Biochemist: The target is an SCP2 sterol-binding domain-containing protein from flowering plants, possibly just one domain of it: MASSDLKSAALMDQMKAHFSTDAGKAITKKIGLVYQINIAPKKIGFNEEIYVVDLKKGEVTKGPYEGGKPDATFSFTDADFIKIATGKMNPQFAFMRGAMKVKGSLSAAQKFTPDIFPKPSKM

The starting design is a 79-residue minibinder: SEEEEEKRMSAVKEFFRRLIKAKSKKEIEKAIEDLKKKQPKVYENNSEFIEEQAELLYSKGSPEKKKEFLEFIKKIESQ

Structure prediction before any mutation:
Amino acid sequence: MASSDLKSAALMDQMKAHFSTDAGKAITKKIGLVYQINIAPKKIGFNEEIYVVDLKKGEVTKGPYEGGKPDATFSFTDADFIKIATGKMNPQFAFMRGAMKVKGSLSAAQKFTPDIFPKPSKM
Amino acid sequence: SEEEEEKRMSAVKEFFRRLIKAKSKKEIEKAIEDLKKKQPKVYENNSEFIEEQAELLYSKGSPEKKKEFLEFIKKIESQ
Repeated sequence: MASSDLKSAALMDQMKAHFSTDAGKAITKKIGLVYQINIAPKKIGFNEEIYVVDLKKGEVTKGPYEGGKPDATFSFTDADFIKIATGKMNPQFAFMRGAMKVKGSLSAAQKFTPDIFPKPSKM
Repeated sequence: SEEEEEKRMSAVKEFFRRLIKAKSKKEIEKAIEDLKKKQPKVYENNSEFIEEQAELLYSKGSPEKKKEFLEFIKKIESQ
């Protein structure tokens, strides 16, 4: 169980576990990129916690990417990231509403899809 | 409302289409300025990204970059 001041920390743990499943392994293989995700408690750019979602290795780690330059970096508030990870807001919609800041390659950013997150469990 | 959300999506789609069609730096600057007025939060959160993509499209003129923009527009339209 992850601990953090952010609610998104639990979602990062769920994403890490997702990458060990058949569906998670399929999406890491399909995308094969490295994303950095910055989560702000209230306002993008302030007091952000940094996570790396490494879809080449199927890993989620806390802290800045030390293997070079990520293919894309996304910034969200904690509340908006939760909406995206739980399927209540898709990434393109988040970008259009200004709920998502994007840095890096447009092609890499476009591959950031809801499949990266586990589907809501009913089991 | 649903109408206001459609207006936001329309403004962003129009912006990227204007970038693809732009034939001068002034047309790109106008498109960015209009986006800033219509959707200031999108611009504020993404100004560096927007300016970089616009510069790459104009200065390099790459068919690959134009294709990226077209694919992005398609994804917006399918949402």

Where do they meet?

Structural biologist: Binder helices 1, 3 and 4 cover a hydrophobic patch formed by target Phe93, Phe95, Met96 and Leu106. Around it lie the target's Gln92, Arg97, Ser107 and Gln110, and accessible backbone from Gly98 to Val102. All structures and outcomes here are predictions, with no measurements behind them.

Biochemist: The starting binder is our first template. Does Gln79Ser weaken or strengthen its association with the target?

Structural biologist: Neither, by prediction. The binder's terminal glutamine hydrogen-bonds to target Asn90, while serine only grazes target Gln92 and Met96. That bond seems dispensable. The template stays.

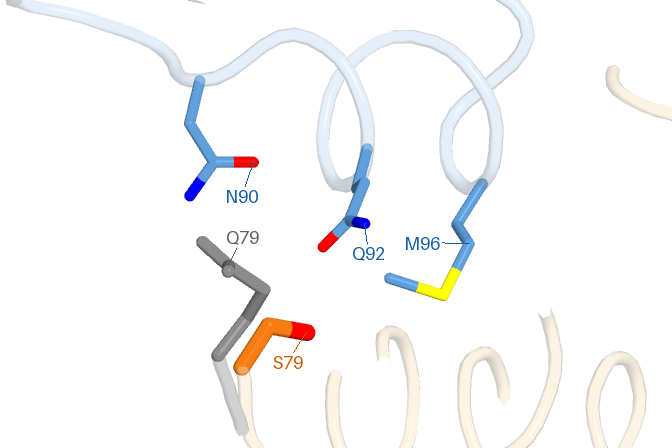
Gln79Ser near target Asn90, Gln92 and Met96, with the old side chain gray, the new one orange and target residues blue. Only one of the repeated predictions is pictured each time, with dashes for its possible hydrogen bonds; the text counts only contacts that most of the models share.

Biochemist: Does Met9Gln+Glu48Phe make it a weaker binder?

Structural biologist: Yes, it is predicted weaker. In helix 1, Met9 rests against target Phe93 and Met96, while Glu48 in helix 3 has no stable contact. Polar glutamine may suit that greasy patch poorly, but the mutant has no reliable pose and the mutations aren't separated.

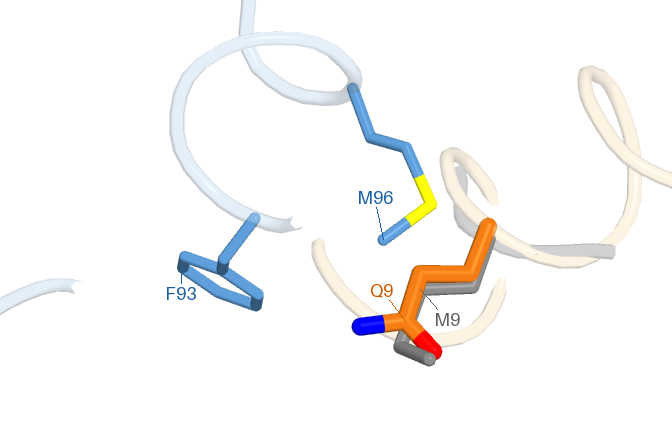
Met9Gln overlaid on the template's pose, with target Phe93 and Met96.

Biochemist: Sort Glu48Val+Phe49Tyr into one of three bins: stronger, weaker or no change.

Structural biologist: Weaker, as modelled. Binder Phe49 nestles among target Phe95, Val102 and Leu106, where burying a hydroxyl could be costly. The mutant's placement is uncertain, though, and Glu48Val may contribute.

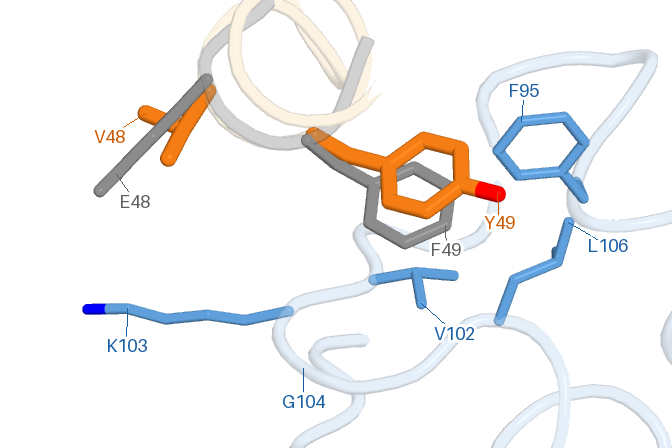
Glu48Val+Phe49Tyr overlaid on the template's pose, with target Phe95, Val102 and Leu106.

Biochemist: Does Lys41Asn weaken or strengthen the association?

Structural biologist: It is predicted to do neither. The helix 3 lysine leans on target Gly98; asparagine just brushes that residue and target Arg97. This contact appears to matter little, and the template keeps lysine.

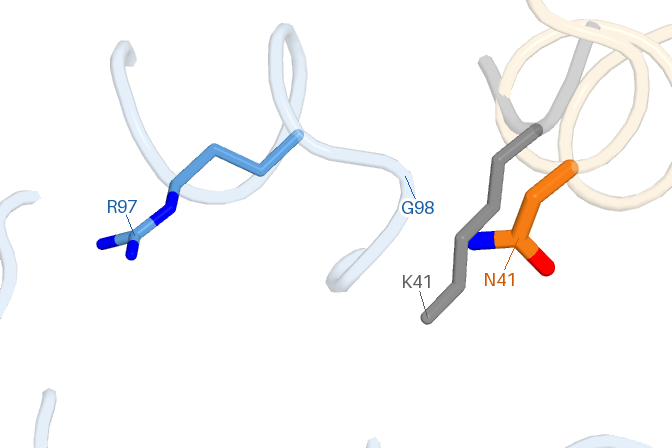
Lys41Asn beside target Arg97 and Gly98.

Biochemist: Does Met9Phe+Phe72Thr make a weaker binder?

Structural biologist: Yes, weaker in the prediction. Phe72, in helix 4, lies against target Phe95, Leu106 and Gln110. Threonine might leave a gap there, or a rigid ring replacing binder Met9 might crowd target Phe93 and Met96. Without a trustworthy pose, both remain guesses.

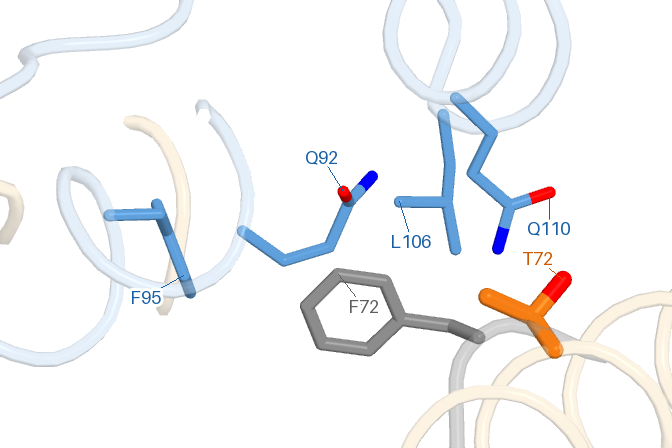
Phe72Thr overlaid on the template's pose, with target Gln92, Phe95, Leu106 and Gln110.

Biochemist: Which bin for Glu5Tyr+Gln53Trp?

Structural biologist: Weaker predicted binding. Glu5, in helix 1, touches target Phe93 and forms a salt bridge with target Arg97, which tyrosine cannot make. Gln53, in helix 3, skims target Gly104 and Leu106, where tryptophan may not fit. Either could matter; the mutant can't be placed confidently.

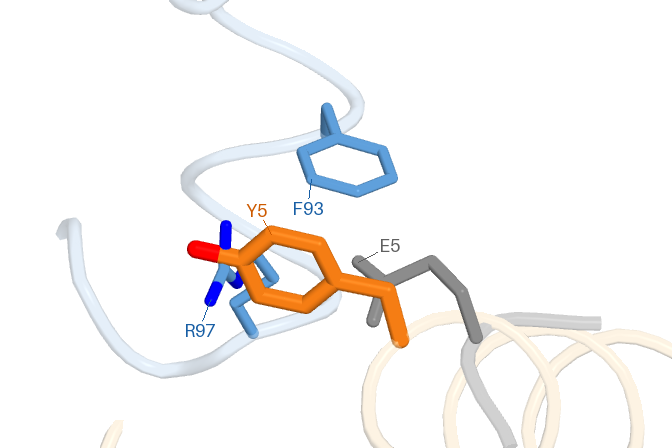
Glu5Tyr overlaid on the template's pose, with target Phe93 and Arg97.

Biochemist: Does Asn45Asp weaken or strengthen binding?

Structural biologist: It is computed to weaken it. Asn45, in helix 3, hydrogen-bonds to the backbone of target Gly98. The new geometry is unclear, but aspartate would plausibly put a negative charge beside backbone carbonyl oxygens.

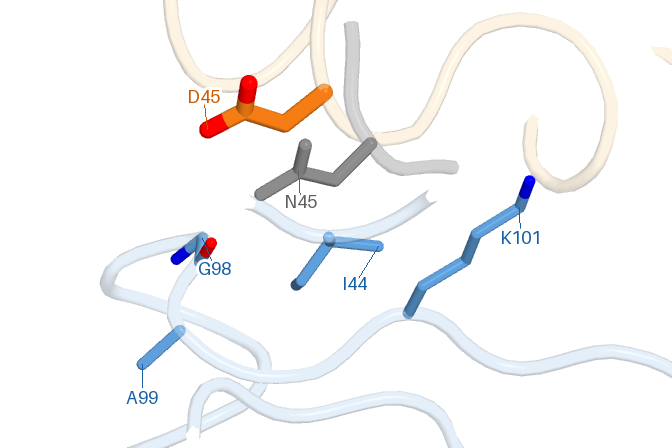
Asn45Asp overlaid on the template's pose, with target Ile44, Gly98, Ala99 and Lys101.

Biochemist: Is Gln53Phe a weaker binder?

Structural biologist: Yes, it is expected to be. The glutamine hardly reaches the target, and the mutant has no dependable pose, so the contacts don't explain the loss.

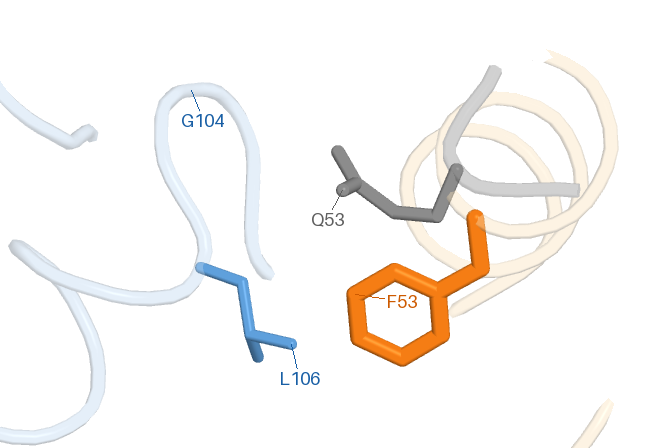
Gln53Phe overlaid on the template's pose, with target Gly104 and Leu106.

Biochemist: Sort Phe49Asn: stronger, weaker or no change?

Structural biologist: Predicted weaker, so the starting design remains the template. No convincing pose emerges, but a small polar amide probably cannot replace the ring against target Phe95, Val102 and Leu106. This time position 49 changes alone, which points to the phenylalanine itself.

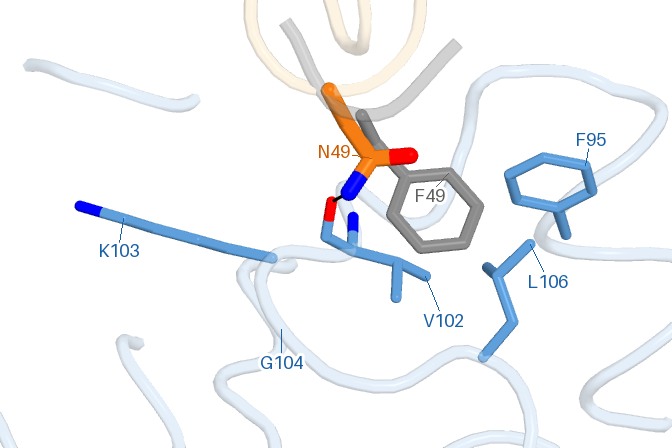
Phe49Asn with target Phe95, Val102 and Leu106.

Biochemist: Does Val42Leu weaken or strengthen the association?

Structural biologist: It strengthens it greatly in the prediction, and becomes the template. This helix 3 side chain switches from target Arg97 to target Phe95, while binder Phe16 and Lys41 lose their contacts with target Phe95 and Gly98, respectively. Leucine's extra reach apparently brings it onto the hydrophobic patch.

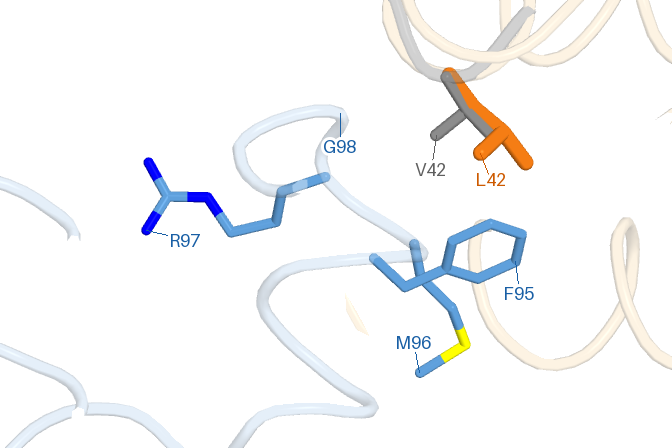
Val42Leu with target Phe95, Met96, Arg97 and Gly98.

Biochemist: Does Glu5Asp+Phe72Tyr make that template a weaker binder?

Structural biologist: No, a stronger one as modelled, and both mutations carry forward. In the Leu42 template, binder Glu5 contacts only target Phe93; aspartate keeps that and restores the salt bridge to target Arg97. Binder Tyr72 holds target Leu106 and Gln110 but leaves Phe95. Binder Met9 and Leu42 also pick up target Phe93 and Met96, respectively. The charge pairing may help, but neither mutation can be credited alone.

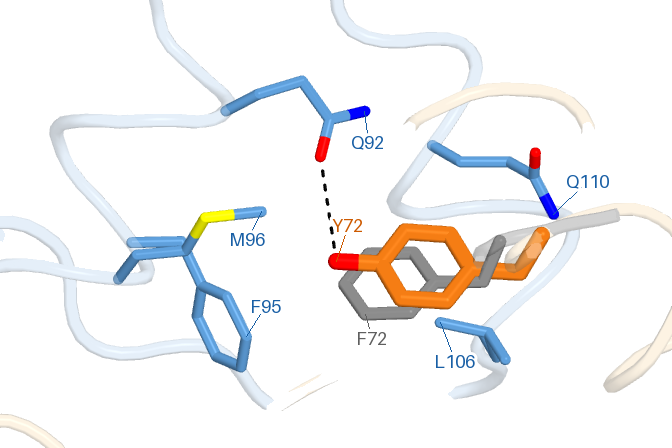
Phe72Tyr with target Gln92, Phe95, Met96, Leu106 and Gln110.

Biochemist: Which bin does Lys75Phe fall into?

Structural biologist: Stronger predicted binder, and the new template. In helix 4, lysine's hydrogen bond to the backbone of target Gln110 gives way to a ring lying against target Gln92 and Gln110. Glutamines offer methylenes and flat amides, and covering those may be worth more than a flexible lysine's bond.

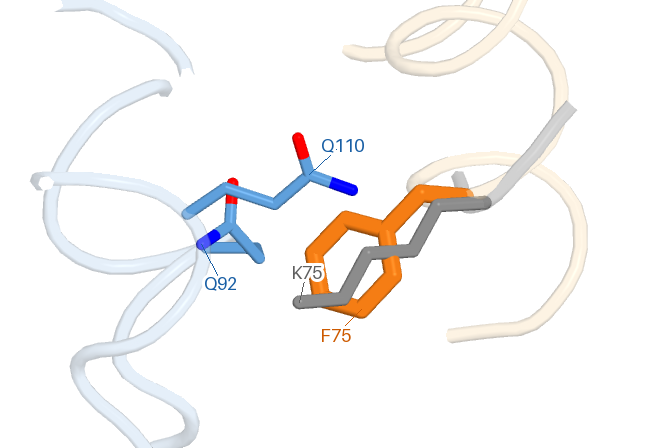
Lys75Phe with target Gln92 and Gln110.

Biochemist: Does Leu42Ile weaken or strengthen binding?

Structural biologist: It sharply weakens predicted binding, so leucine stays. Both isomers contact target Phe95 and Met96, and the mutant even adds contacts elsewhere, so these don't account for the drop. Isoleucine, like the original valine, branches next to the backbone, suggesting that shape matters here beyond hydrophobicity.

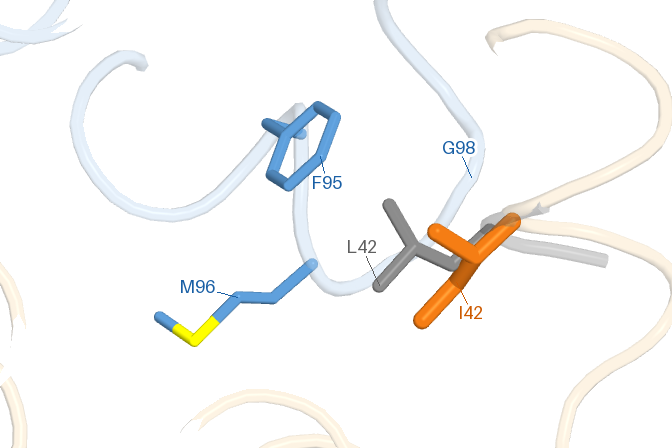
Leu42Ile with target Phe95, Met96 and Gly98.

Biochemist: Does Asn45Val+Gln79Ile make a weaker binder?

Structural biologist: No, it is predicted stronger, and both join the template. Binder Val45 trades the backbone hydrogen bond for packing against target Gly98 and Lys101. Binder Ile79 gives up the bond to target Asn90, keeps Gln92 and adds Phe93. Nonpolar coverage seems to repay the lost bonds, though each mutation's share is unknown. It also suggests that Asn45Asp suffers from its charge more than from a missing bond.

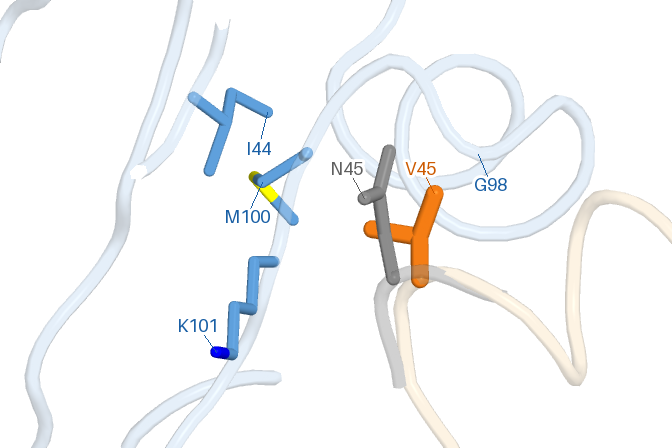
Asn45Val with target Ile44, Gly98, Met100 and Lys101.

Biochemist: Sort Phe16Leu: stronger, weaker or no change?

Structural biologist: Essentially no computed change. In this template, Phe16 of helix 1 touches target Leu106, whereas leucine makes no lasting contact. Other binder residues also cover that target leucine, perhaps making the ring redundant. The template is unchanged.

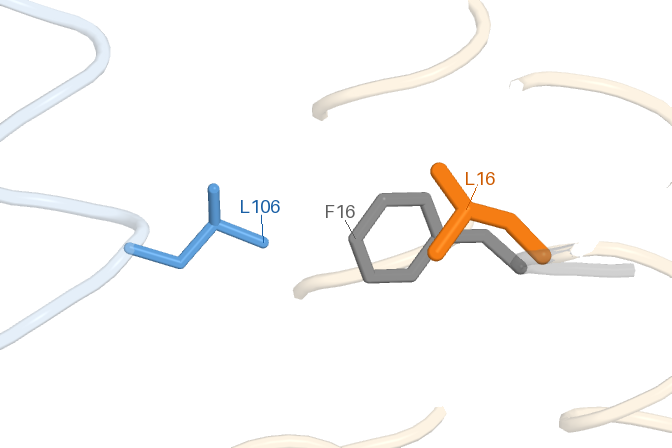
Phe16Leu with target Leu106.

Biochemist: Does Asp5Val+Phe69Arg weaken or strengthen the association?

Structural biologist: It is predicted to weaken it greatly. Binder Val5 still meets target Phe93 but cannot pair with target Arg97. In helix 4, arginine loses the contact Phe69 makes with target Leu106. A salt bridge and a hydrophobic contact disappear together, and either could be responsible.

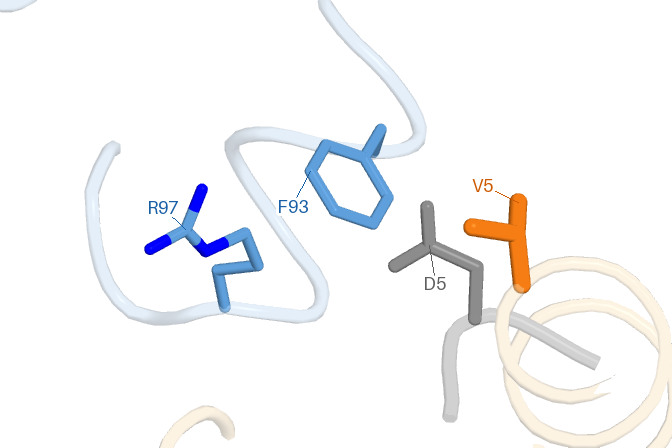
Asp5Val with target Phe93 and Arg97.

Biochemist: Is Arg8Lys+Glu68Ile a weaker binder?

Structural biologist: Yes, far weaker as modelled. Arg8, in helix 1, lies along target Met96 and Arg97 despite the like charge; lysine scarcely reaches them. Glu68, in helix 4, contacts target Leu106 and hydrogen-bonds to both the backbone and side chain of target Ser107, whereas isoleucine merely grazes Leu106. Binder Tyr72 also loses a hydrogen bond it now makes to target Gln92. The missing bonds are a plausible cause, but Arg8Lys may share the blame.

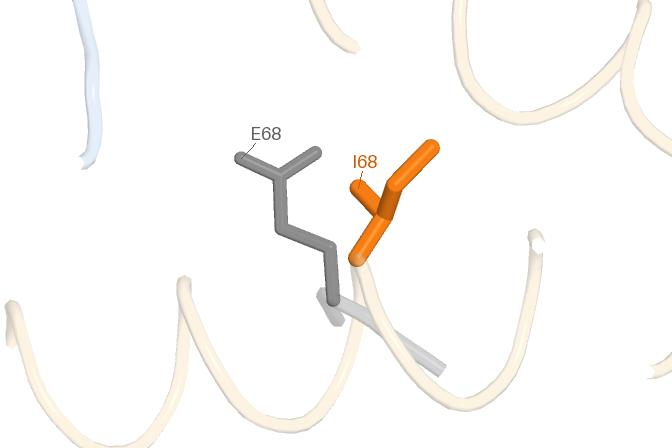
Glu68Ile, with the old binder overlaid on the new pose and no target residue near enough to draw.

Biochemist: Which bin for Glu52Asp?

Structural biologist: No real change predicted. The helix 3 glutamate only brushes target Gly104, and the shorter aspartate has no consistent contact, so there is probably little to lose. The template keeps glutamate.

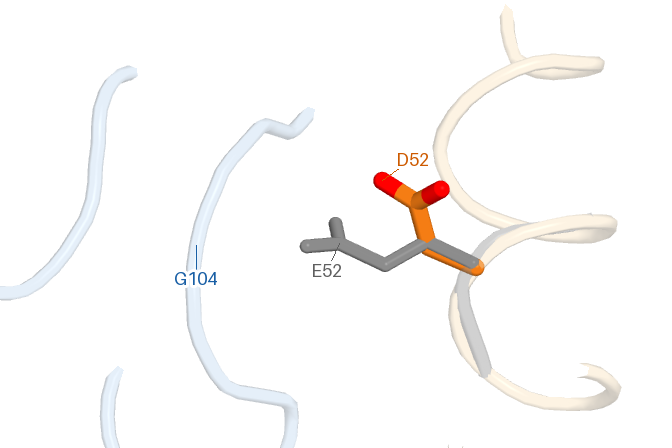
Glu52Asp with target Gly104.

Biochemist: Does Glu68Arg+Glu71Phe weaken or strengthen binding?

Structural biologist: It weakens predicted binding severely. In helix 4, Phe71 settles against target Gln110, which the glutamate only skims. But binder Arg68 loses the bonds to target Serine 107, binder Phe16 and Phe69 leave target Leu106, and binder Tyr72 loses its bond to target Gln92. Both mutants lacking Glu68 fare badly, which implicates it, although neither changes it alone.

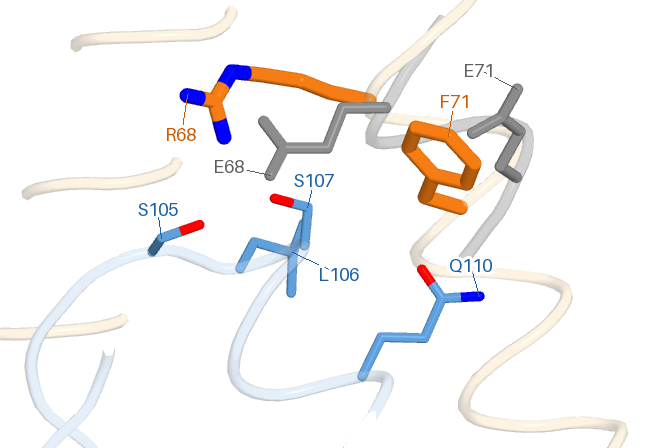
Glu68Arg+Glu71Phe with target Ser105, Leu106, Ser107 and Gln110.

Biochemist: Which design comes out best overall?

Structural biologist: The template carrying Glu5Asp+Val42Leu+Asn45Val+Phe72Tyr+Lys75Phe+Gln79Ile. It is predicted to bind far better than the start, with a confidently modelled interface. Its sequence is: SEEEDEKRMSAVKEFFRRLIKAKSKKEIEKAIEDLKKKQPKLYEVNSEFIEEQAELLYSKGSPEKKKEFLEYIKFIESI

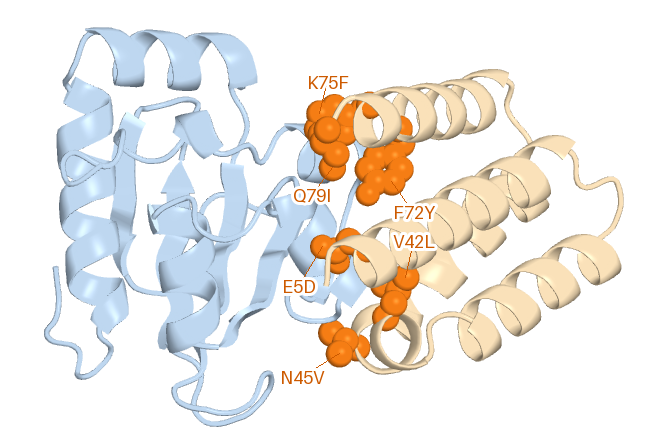
The final complex, with the target pale blue, the binder pale orange and side chains that differ from the start as orange spheres.

Biochemist: So what does this target want from a binder?

Structural biologist: The predictions favor closely fitted hydrophobic side chains at the centre: binder Leu42 on target Phe95 and Met96, and binder Phe49 among target Phe95, Val102 and Leu106. Binder Met9 and Phe69 extend that cover. Toward the edge, they favor phenylalanine at 75 over target Gln92 and Gln110 and, on the evidence of paired mutations, tyrosine at 72 and nonpolar residues at 45 and 79.

The favored design also keeps a few polar anchors: binder Asp5 facing target Arg97, binder Glu68 bonding to target Ser107, and the untested binder Asn46 bonding to the backbone of target Met100 and Val102.

The predictions argue against branching next to the backbone at 42, a small polar residue at 49, negative charge at 45 and aromatic bulk at 53. Less directly, they disfavor replacing the acids at 5 and 68 or giving up the rings at 69 and 72.